# Shaping a minibinder against a bacterial helix-turn-helix regulator

The surface we are covering belongs to a bacterial helix-turn-helix transcriptional regulator. It runs across helices, strands and a loop, mixing aromatic rings with many arginines. Our 73-residue minibinder meets it mainly with its third and fourth helices.

Here is the target: MRWRQIDTMNCSVARTLSVVGDRWTLLIIRDVLLGIRRFDAIQQDLQLTPHRLSDRLRKLVRDGVLRRVVYEKHPRRFEYRLTEKGFDLYPLIATMTEWGDRWMAGRAGVPVELVHQPCGHTIKPKLICPSCELKIDAREMSARPGPALRGRSMPGHETASRRGKVARTTEKTA

And here is the starting binder: QRFSREELREILAQAEAAYARKGEKGFVRFLAARLNLPEQDAEDLFWLWEILRNYGYSSYVEDVVDAIEDRTQ

A model of the two together, with the target as the first chain:
Amino acid sequence: MRWRQIDTMNCSVARTLSVVGDRWTLLIIRDVLLGIRRFDAIQQDLQLTPHRLSDRLRKLVRDGVLRRVVYEKHPRRFEYRLTEKGFDLYPLIATMTEWGDRWMAGRAGVPVELVHQPCGHTIKPKLICPSCELKIDAREMSARPGPALRGRSMPGHETASRRGKVARTTEKTA
Amino acid sequence: QRFSREELREILAQAEAAYARKGEKGFVRFLAARLNLPEQDAEDLFWLWEILRNYGYSSYVEDVVDAIEDRTQ
């Protein structure tokens, strides 16, 4: 997909991809969530070249997803901790894991089970409607322009707002 | 200007001497000026150099030279 600049598109998915759209970035965030927080440990787990890992970590710090913390002073050594913005990516990773488990797991079963600490249960994350608590199904959703697009057309959405239906005439892809 | 790998090792050693005298700013300004790099690229190279040297990567010189080549050549 060609976009003029991913981070300037008026689309929240595209803006998110400017942060996590590299194939290694979500794996780095997953490692930090699992407590693999030091440069050499992440490098060994993911087997990136040191240069490529360093660039991604620095970008994640600049993007406010990670913060770098000195844990040793002589010499200075660093670990990476999630910010609030970084922790808010957990649902994305958890949902990605469930999809991969469902469609791509091998004969040995799922690689990792997600345990909800407050109740102790092994879970599979779901998206639910906060108003009625039904599971969200893509076939039962519609979209309409939000405040950021007031007075502007989205591909295929210019007539959807009156009845909650999406007028699906065309969808432009970049 | 293209540099040989040996020249880049010597340039990195000079950046390290600048670090010893003036810290991060010395390293970054020397490398940016010597290699005609944007300051942000020299900062990224300092970040890499500091991490690899401090973690004791035996290949840190070659890893940093690789990163310089990616930005200049």
């Amino acid at each position: 997909m060609r976009w003029r600049q991913i981070d300037t598109m008026n689309c929240s998915v595209a803006r998110t991809l400017s942060v996590v759209g590299d194939r290694w970035t979500l794996l780095i965030i997953r490692d930090v969530l699992l407590g693999i927080r030091r440069f050499d440990a992440i490098q060994q787990d993911l087997q990136l070249t040191p240069h490529r890992l360093s660039d991604r970590l620095r970008k994640l710090v600049r993007d406010g997803v990670l913060r770098r913390v000195v844990y040793e002073k002589h010499p200075r050594r660093f670990e990476y901790r999630l910010t609030e913005k970084g922790f808010d990516l957990y649902p994305l990773i958890a949902t990605m894991t469930e999809w991969g488990d469902r469609w791509m797991a091998g004969r040995a079963g799922v690689p990792v089970e997600l345990v909800h600490q407050p109740c102790g249960h092994t879970i599979k994350p779901k998206l639910i409607c906060p108003s009625c608590e039904l599971k969200i199904d893509a076939r039962e959703m519609s979209a309409r322009p939000g405040p950021a697009l007031r007075g502007r057309s989205m591909p295929g959405h210019e007539t959807a707002s009156r009845r909650g239906k999406v007028a699906r005439t065309t969808e432009k892809t970049a | 200007q293209r540099f040989s790998r040996e020249e880049l090792r010597e340039i990195l050693a000079q950046a390290e001497a600048a670090y010893a005298r003036k810290g991060e700013k010395g390293f970054v300004r020397f490398l940016a000026a010597r290699l005609n790099l944007p300051e942000q690229d020299a900062e990224d190279l300092f970040w890499l150099w500091e991490i690899l040297r401090n973690y004791g990567y035996s290949s840190y010189v070659e890893d940093v030279v690789d990163a310089i080549e990616d930005r200049t050549q």

Nothing here is measured in a lab: the structures are computed, and each effect is judged by how a prediction model scores the interface.

## Trial 1

We begin with L48->H and N54->L. Binder L48 rests against target H51 and S54, while N54 touches the target's P75–R77 stretch and hydrogen-bonds to its backbone. The pair comes out behind the starting design in the prediction. No reliable pose emerges, though leucine cannot make asparagine's side-chain hydrogen bond.

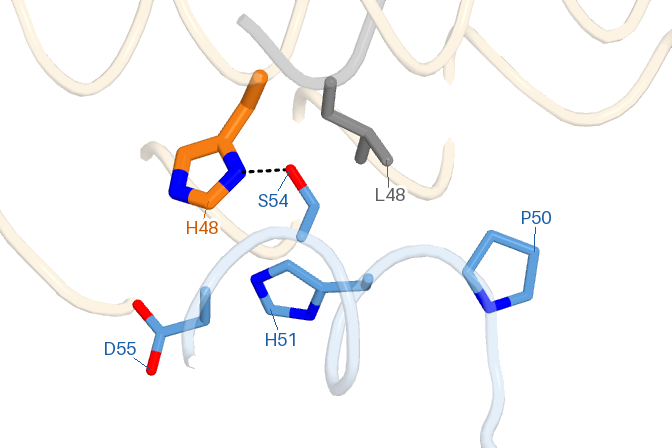
L48->H near target H51 and S54, with the old side chain gray, the new one orange and target residues blue. The close-ups each come from a single predicted structure, whose polar contacts are dashed; the description keeps to bonds found in a majority of the models.

## Trial 2

Next come L52->Y, at a leucine lying against target F39 and P50, and N54->I, beside target R76. Predicted binding is far weaker, and the placement is uncertain. Tyrosine may crowd the leucine's spot, and isoleucine cannot bond to R76's backbone.

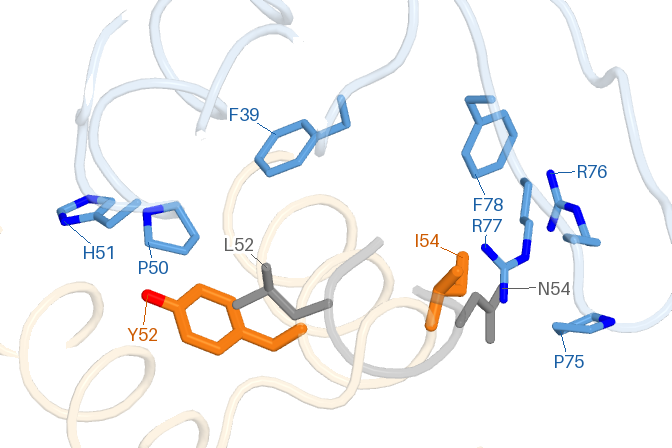
L52->Y and N54->I with target F39, P50 and P75 through F78.

## Trial 3

D44->E lengthens an acid paired with target R58 and R62, and I51->P replaces a contact with target F39 and F78. This design ranks worse. The model cannot place it confidently; proline may disrupt helix 3, so we learn little about the glutamate.

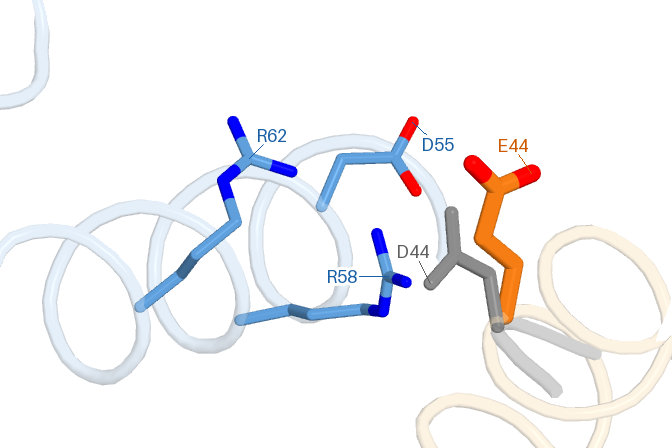
D44->E beside target D55, R58 and R62.

## Trial 4

N54->D puts a charge beside the backbone of target R76, and D70->K replaces a hydrogen-bond partner of target H51. The result is far inferior by the score, with no dependable structure. Aspartate cannot donate a hydrogen bond as asparagine does, but either substitution could be responsible.

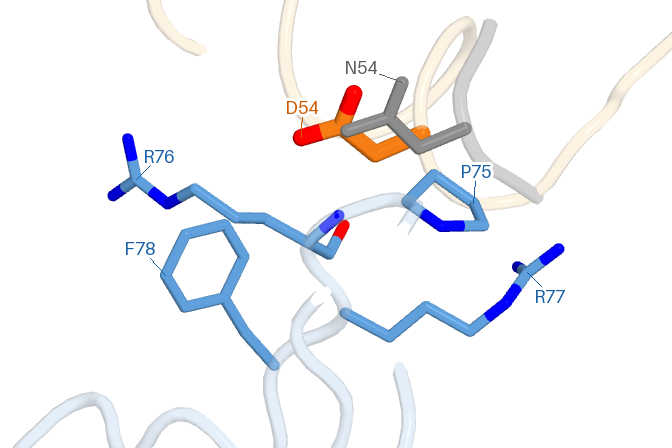
N54->D alongside target P75, R76, R77 and F78.

## Trial 5

L48->M and L52->R alter the leucines covering target H51 and S54, and F39 and P50, respectively. We get a much poorer predicted binder. Its pose is unresolved, though burying arginine's charge against a nonpolar patch would plausibly be costly.

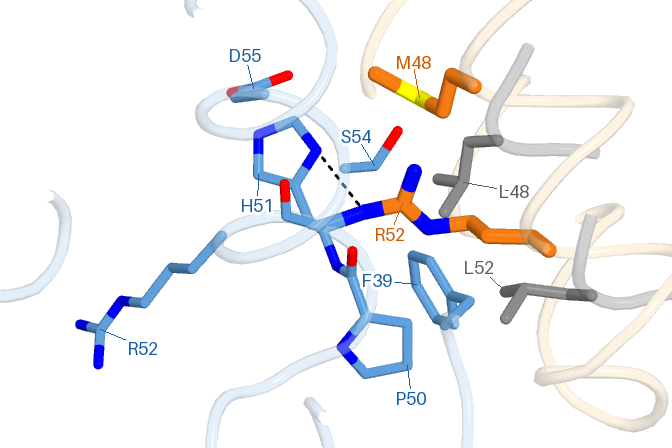
L48->M and L52->R near target F39, P50, H51 and S54.

## Trial 6

A67->G removes a helix 4 methyl group that touches target H51. It comes out ahead in the prediction and becomes the best design so far. Glycine only grazes H51, and binder N54 stops packing against target R76. The extra room may help the helix settle, but the contacts do not explain the gain.

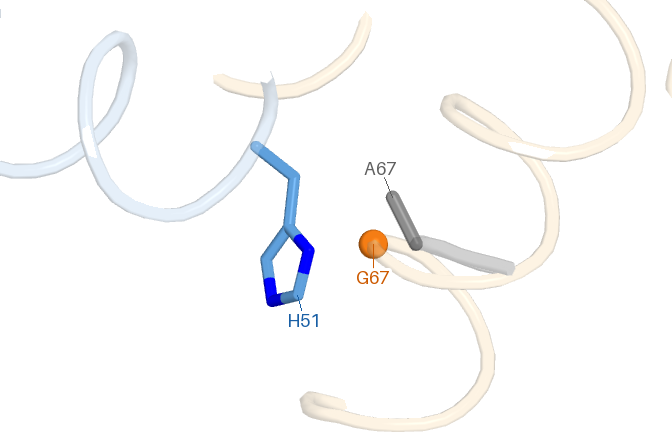
A67->G next to target H51.

## Trial 7

With G67 carried forward, E43->F replaces a glutamate salt-bridged to target R58. The design is predicted to bind more weakly. The ring still lies against R58, which suggests that contact alone does not make up for the lost charge pairing.

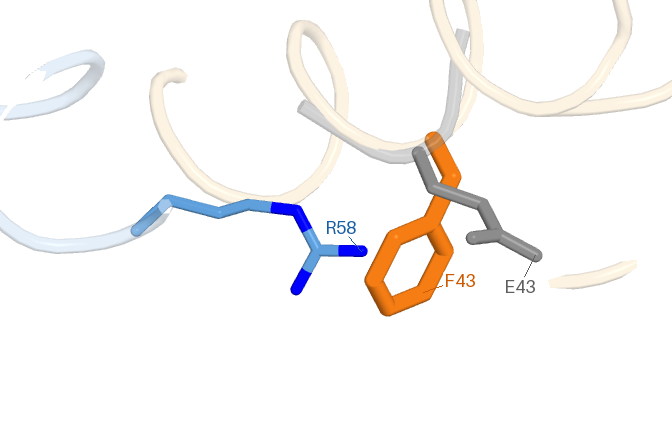
E43->F beside target R58.

## Trial 8

W47->F shrinks a ring touching target R58, V61 and R68, and R71->K changes the partner of target D55. Together they rank better, and we keep both. F47 gives up V61 for target S54, while K71 preserves the salt bridge. Binder L48 now reaches target P50, and N54 again leans on R76. The smaller ring may seat helix 3 more snugly, although lysine's share is unknown.

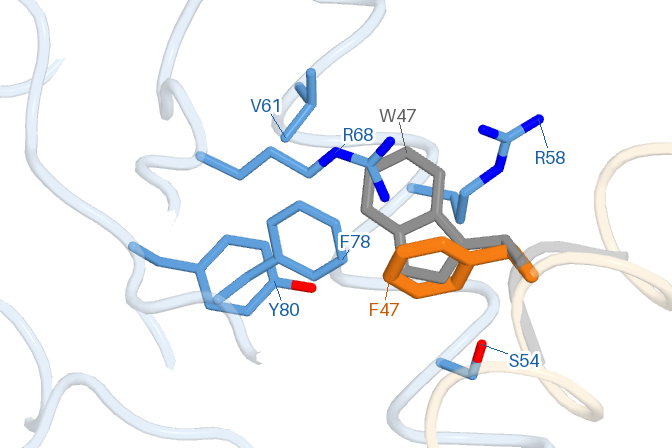
W47->F among target S54, R58, V61, R68, F78 and Y80.

## Trial 9

Now take Y55->D and Y57->D. Binder Y55 touches target F39, D40 and R77 and hydrogen-bonds to Y71 and the F78 backbone; Y57, in a loop, touches F39. The prediction is about level with the best design so far, so neither is kept.

Binder D55 forms a salt bridge with target R77, while D57 has no lasting contact. Binder F47 gains target L57 and Y80, and L48 gains a backbone hydrogen bond with target S54. Gains and losses may cancel.

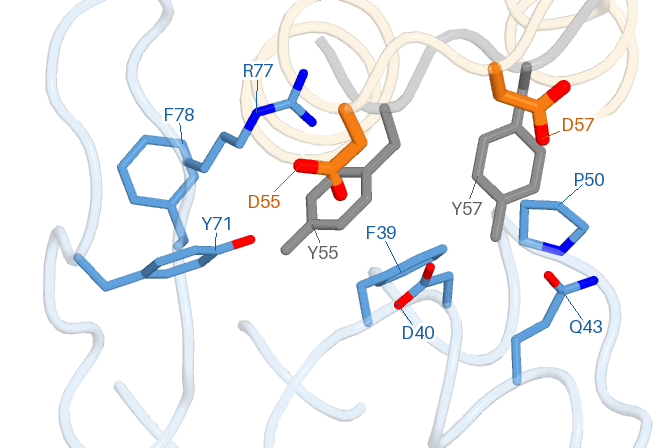
Y55->D and Y57->D with target F39, D40, Y71, R77 and F78.

## Trial 10

On helix 4, D63->I changes a residue against target P50, and D66->E lengthens one that just brushes target H51. The pair falls far behind in the prediction. I63 still meets P50, but E66 holds no stable contact. Binder L48 loses P50, and L52 loses both F39 and P50, suggesting that the substitutions displace the neighboring leucines.

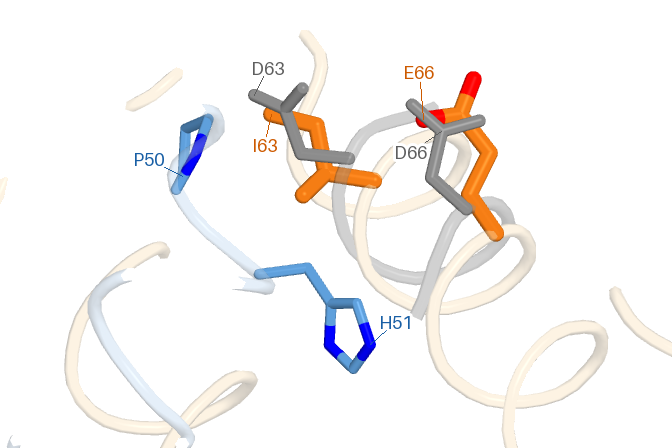
D63->I and D66->E near target P50 and H51.

## Trial 11

L52->G and D70->G remove side chains that touch target F39 and P50, and H51, respectively. The design ranks far worse and has no trustworthy pose. Two new glycines probably both strip away packing and loosen the helices.

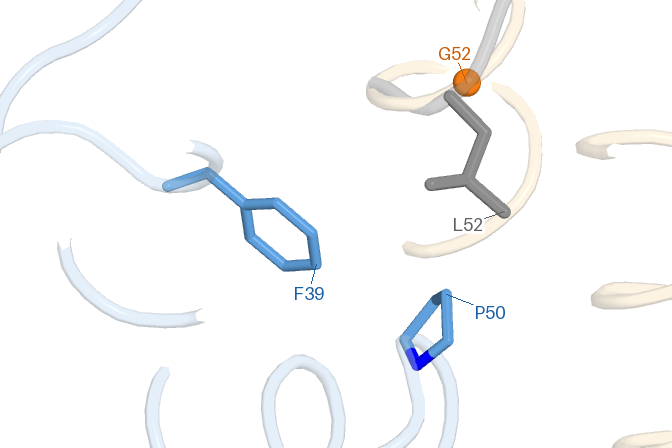
L52->G opposite target F39 and P50.

## Trial 12

Q40->E adds a charge to a residue touching target R62, while Y55->D again replaces the tyrosine lying against target F39, D40 and R77. This combination is predicted to bind far more tightly, and both substitutions enter the best design so far.

E40 takes over the salt bridge to target R62 from binder D44 and makes a backbone hydrogen bond with target R58. Binder D55 only skims F39 and R77. The extra F47 and L48 contacts of trial 9 return, so removing Y55 may let helix 3 reseat. This time Y57 remains and E40 adds a charge pair; either could explain the difference.

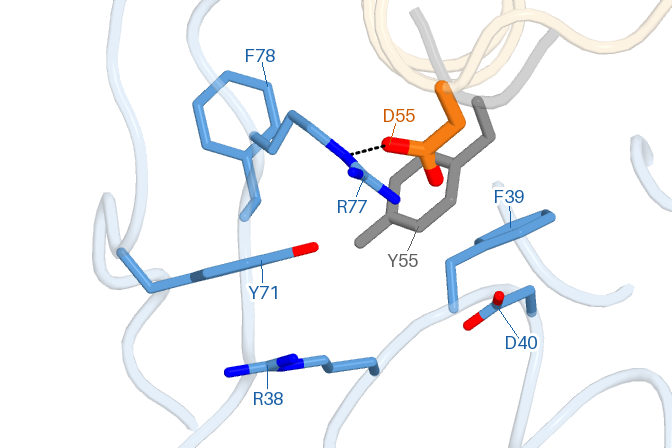
Y55->D near target F39, D40, Y71, R77 and F78.

## Trial 13

L48->I and L52->M keep both positions hydrophobic, where the leucines cover target F39, P50, H51 and S54. The design is much inferior by the score. Both replacements retain their partners, and only binder Y57's contact with F39 disappears. That hardly explains so large a drop; precise side-chain shape may matter.

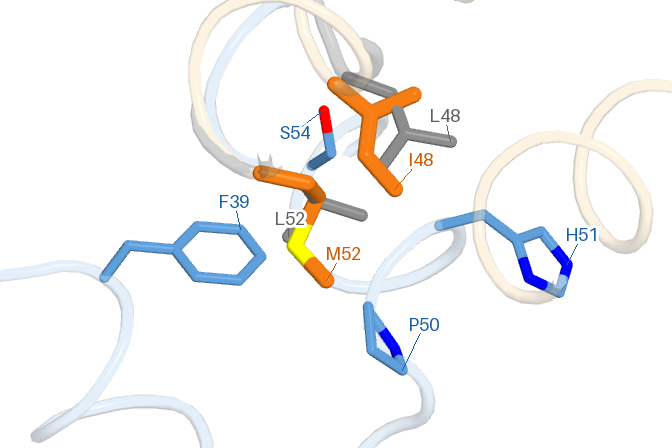
L48->I and L52->M against target F39, P50, H51 and S54.

## Trial 14

E43->T replaces a salt-bridge partner of target R58, and E50->D shortens an acid that pairs with target R68 and R76 and touches F78. Predicted binding weakens greatly. T43 still touches R58 and D50 scarcely reaches F78, but their salt bridges are gone, and binder F47 loses target S54 and L57. Reach, as well as charge, seems important.

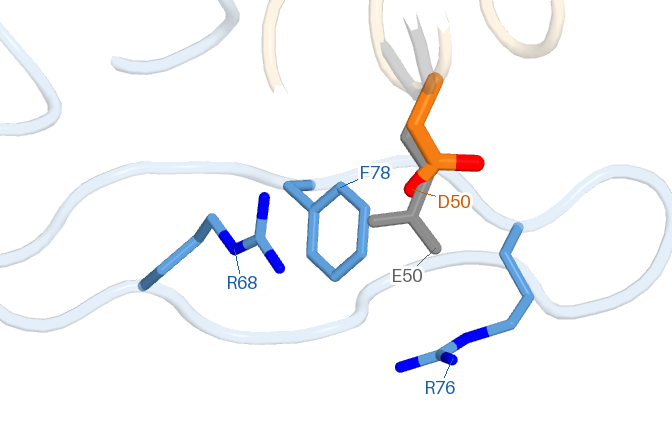
E50->D with target R68, R76 and F78.

## Trial 15

L48->D puts an acid where leucine covers target P50, H51 and S54, and D55->R reverses a binder charge lightly touching target F39 and R77. This is a far poorer predicted binder, which the model cannot position reliably. Burying aspartate and bringing arginine toward R77 could both hurt.

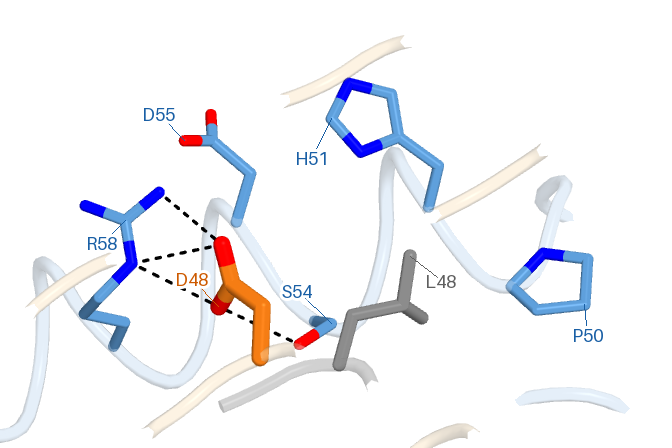
L48->D near target P50, H51, S54, D55 and R58.

## Trial 16

D44->S removes an acid paired with target R58 but close to the like-charged target D55. L48->Q makes the contact with target P50, H51 and S54 polar. The pair ranks much worse. S44 touches R58 without a salt bridge, Q48 loses P50 and the backbone bond to S54, and binder E40 loses its bond to R58. These losses apparently outweigh any relief from repulsion.

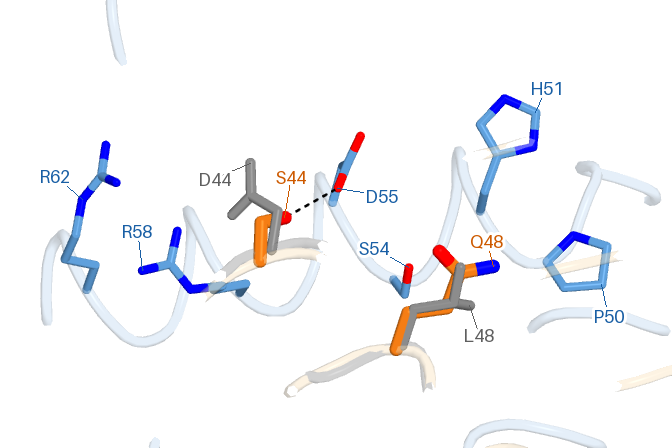
D44->S and L48->Q with target P50, H51, S54, D55, R58 and R62.

## Trial 17

D44->H also replaces that partner of target R58, and Y57->N removes a ring touching target F39. The design comes out behind in the prediction. H44 hydrogen-bonds to R58 in place of the salt bridge, N57 finds no consistent partner, and binder E40 and L48 lose their backbone bonds. Weaker charge pairing and lost cover over F39 may both contribute.

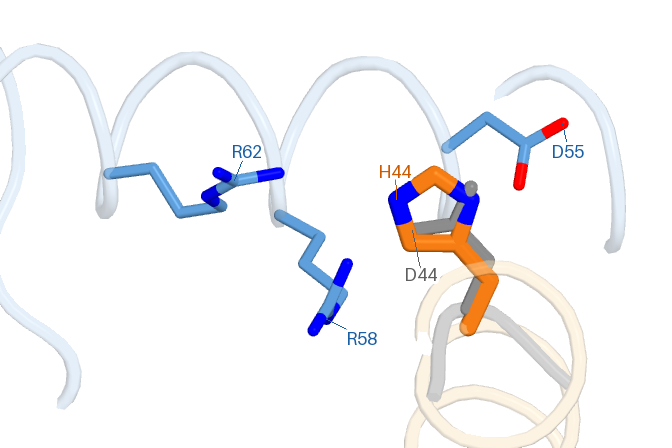
D44->H beside target D55, R58 and R62.

## What this target wants

The overall best comes from trial 12 and carries Q40->E, W47->F, Y55->D, A67->G and R71->K. It ranks far better than the start, with a confidently predicted interface.

Its sequence is: QRFSREELREILAQAEAAYARKGEKGFVRFLAARLNLPEEDAEDLFFLWEILRNDGYSSYVEDVVDGIEDKTQ

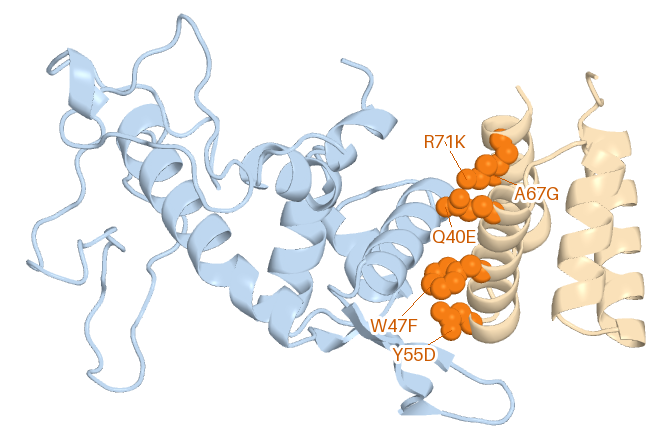
The final complex, with the target pale blue, the binder pale orange and side chains that differ from the start as orange spheres.

The predictions favor acids along helix 3 facing the target's arginines: binder E40 for R62, E43 and D44 for R58, and E50 for R68 and R76. They also favor a close-fitting hydrophobic center, with binder F47 against target S54, L57, R58, R68 and Y80, and binder L48, I51, L52 and Y57 covering the patch around target F39 and P50.

At the edges, the favored design has N54 bonding to the target's R76 backbone and a small acid at binder position 55. On helix 4, it has glycine at 67, D63 against target P50, D70 against target H51 and K71 paired with target D55.

The predictions argue against shortening or neutralizing the arginine-facing acids, putting proline in helix 3, or replacing N54 or either central leucine, even with another hydrophobic residue. Only A67->G and E43->F are tested alone, so the other preferences remain inferences from paired substitutions and modelled contacts.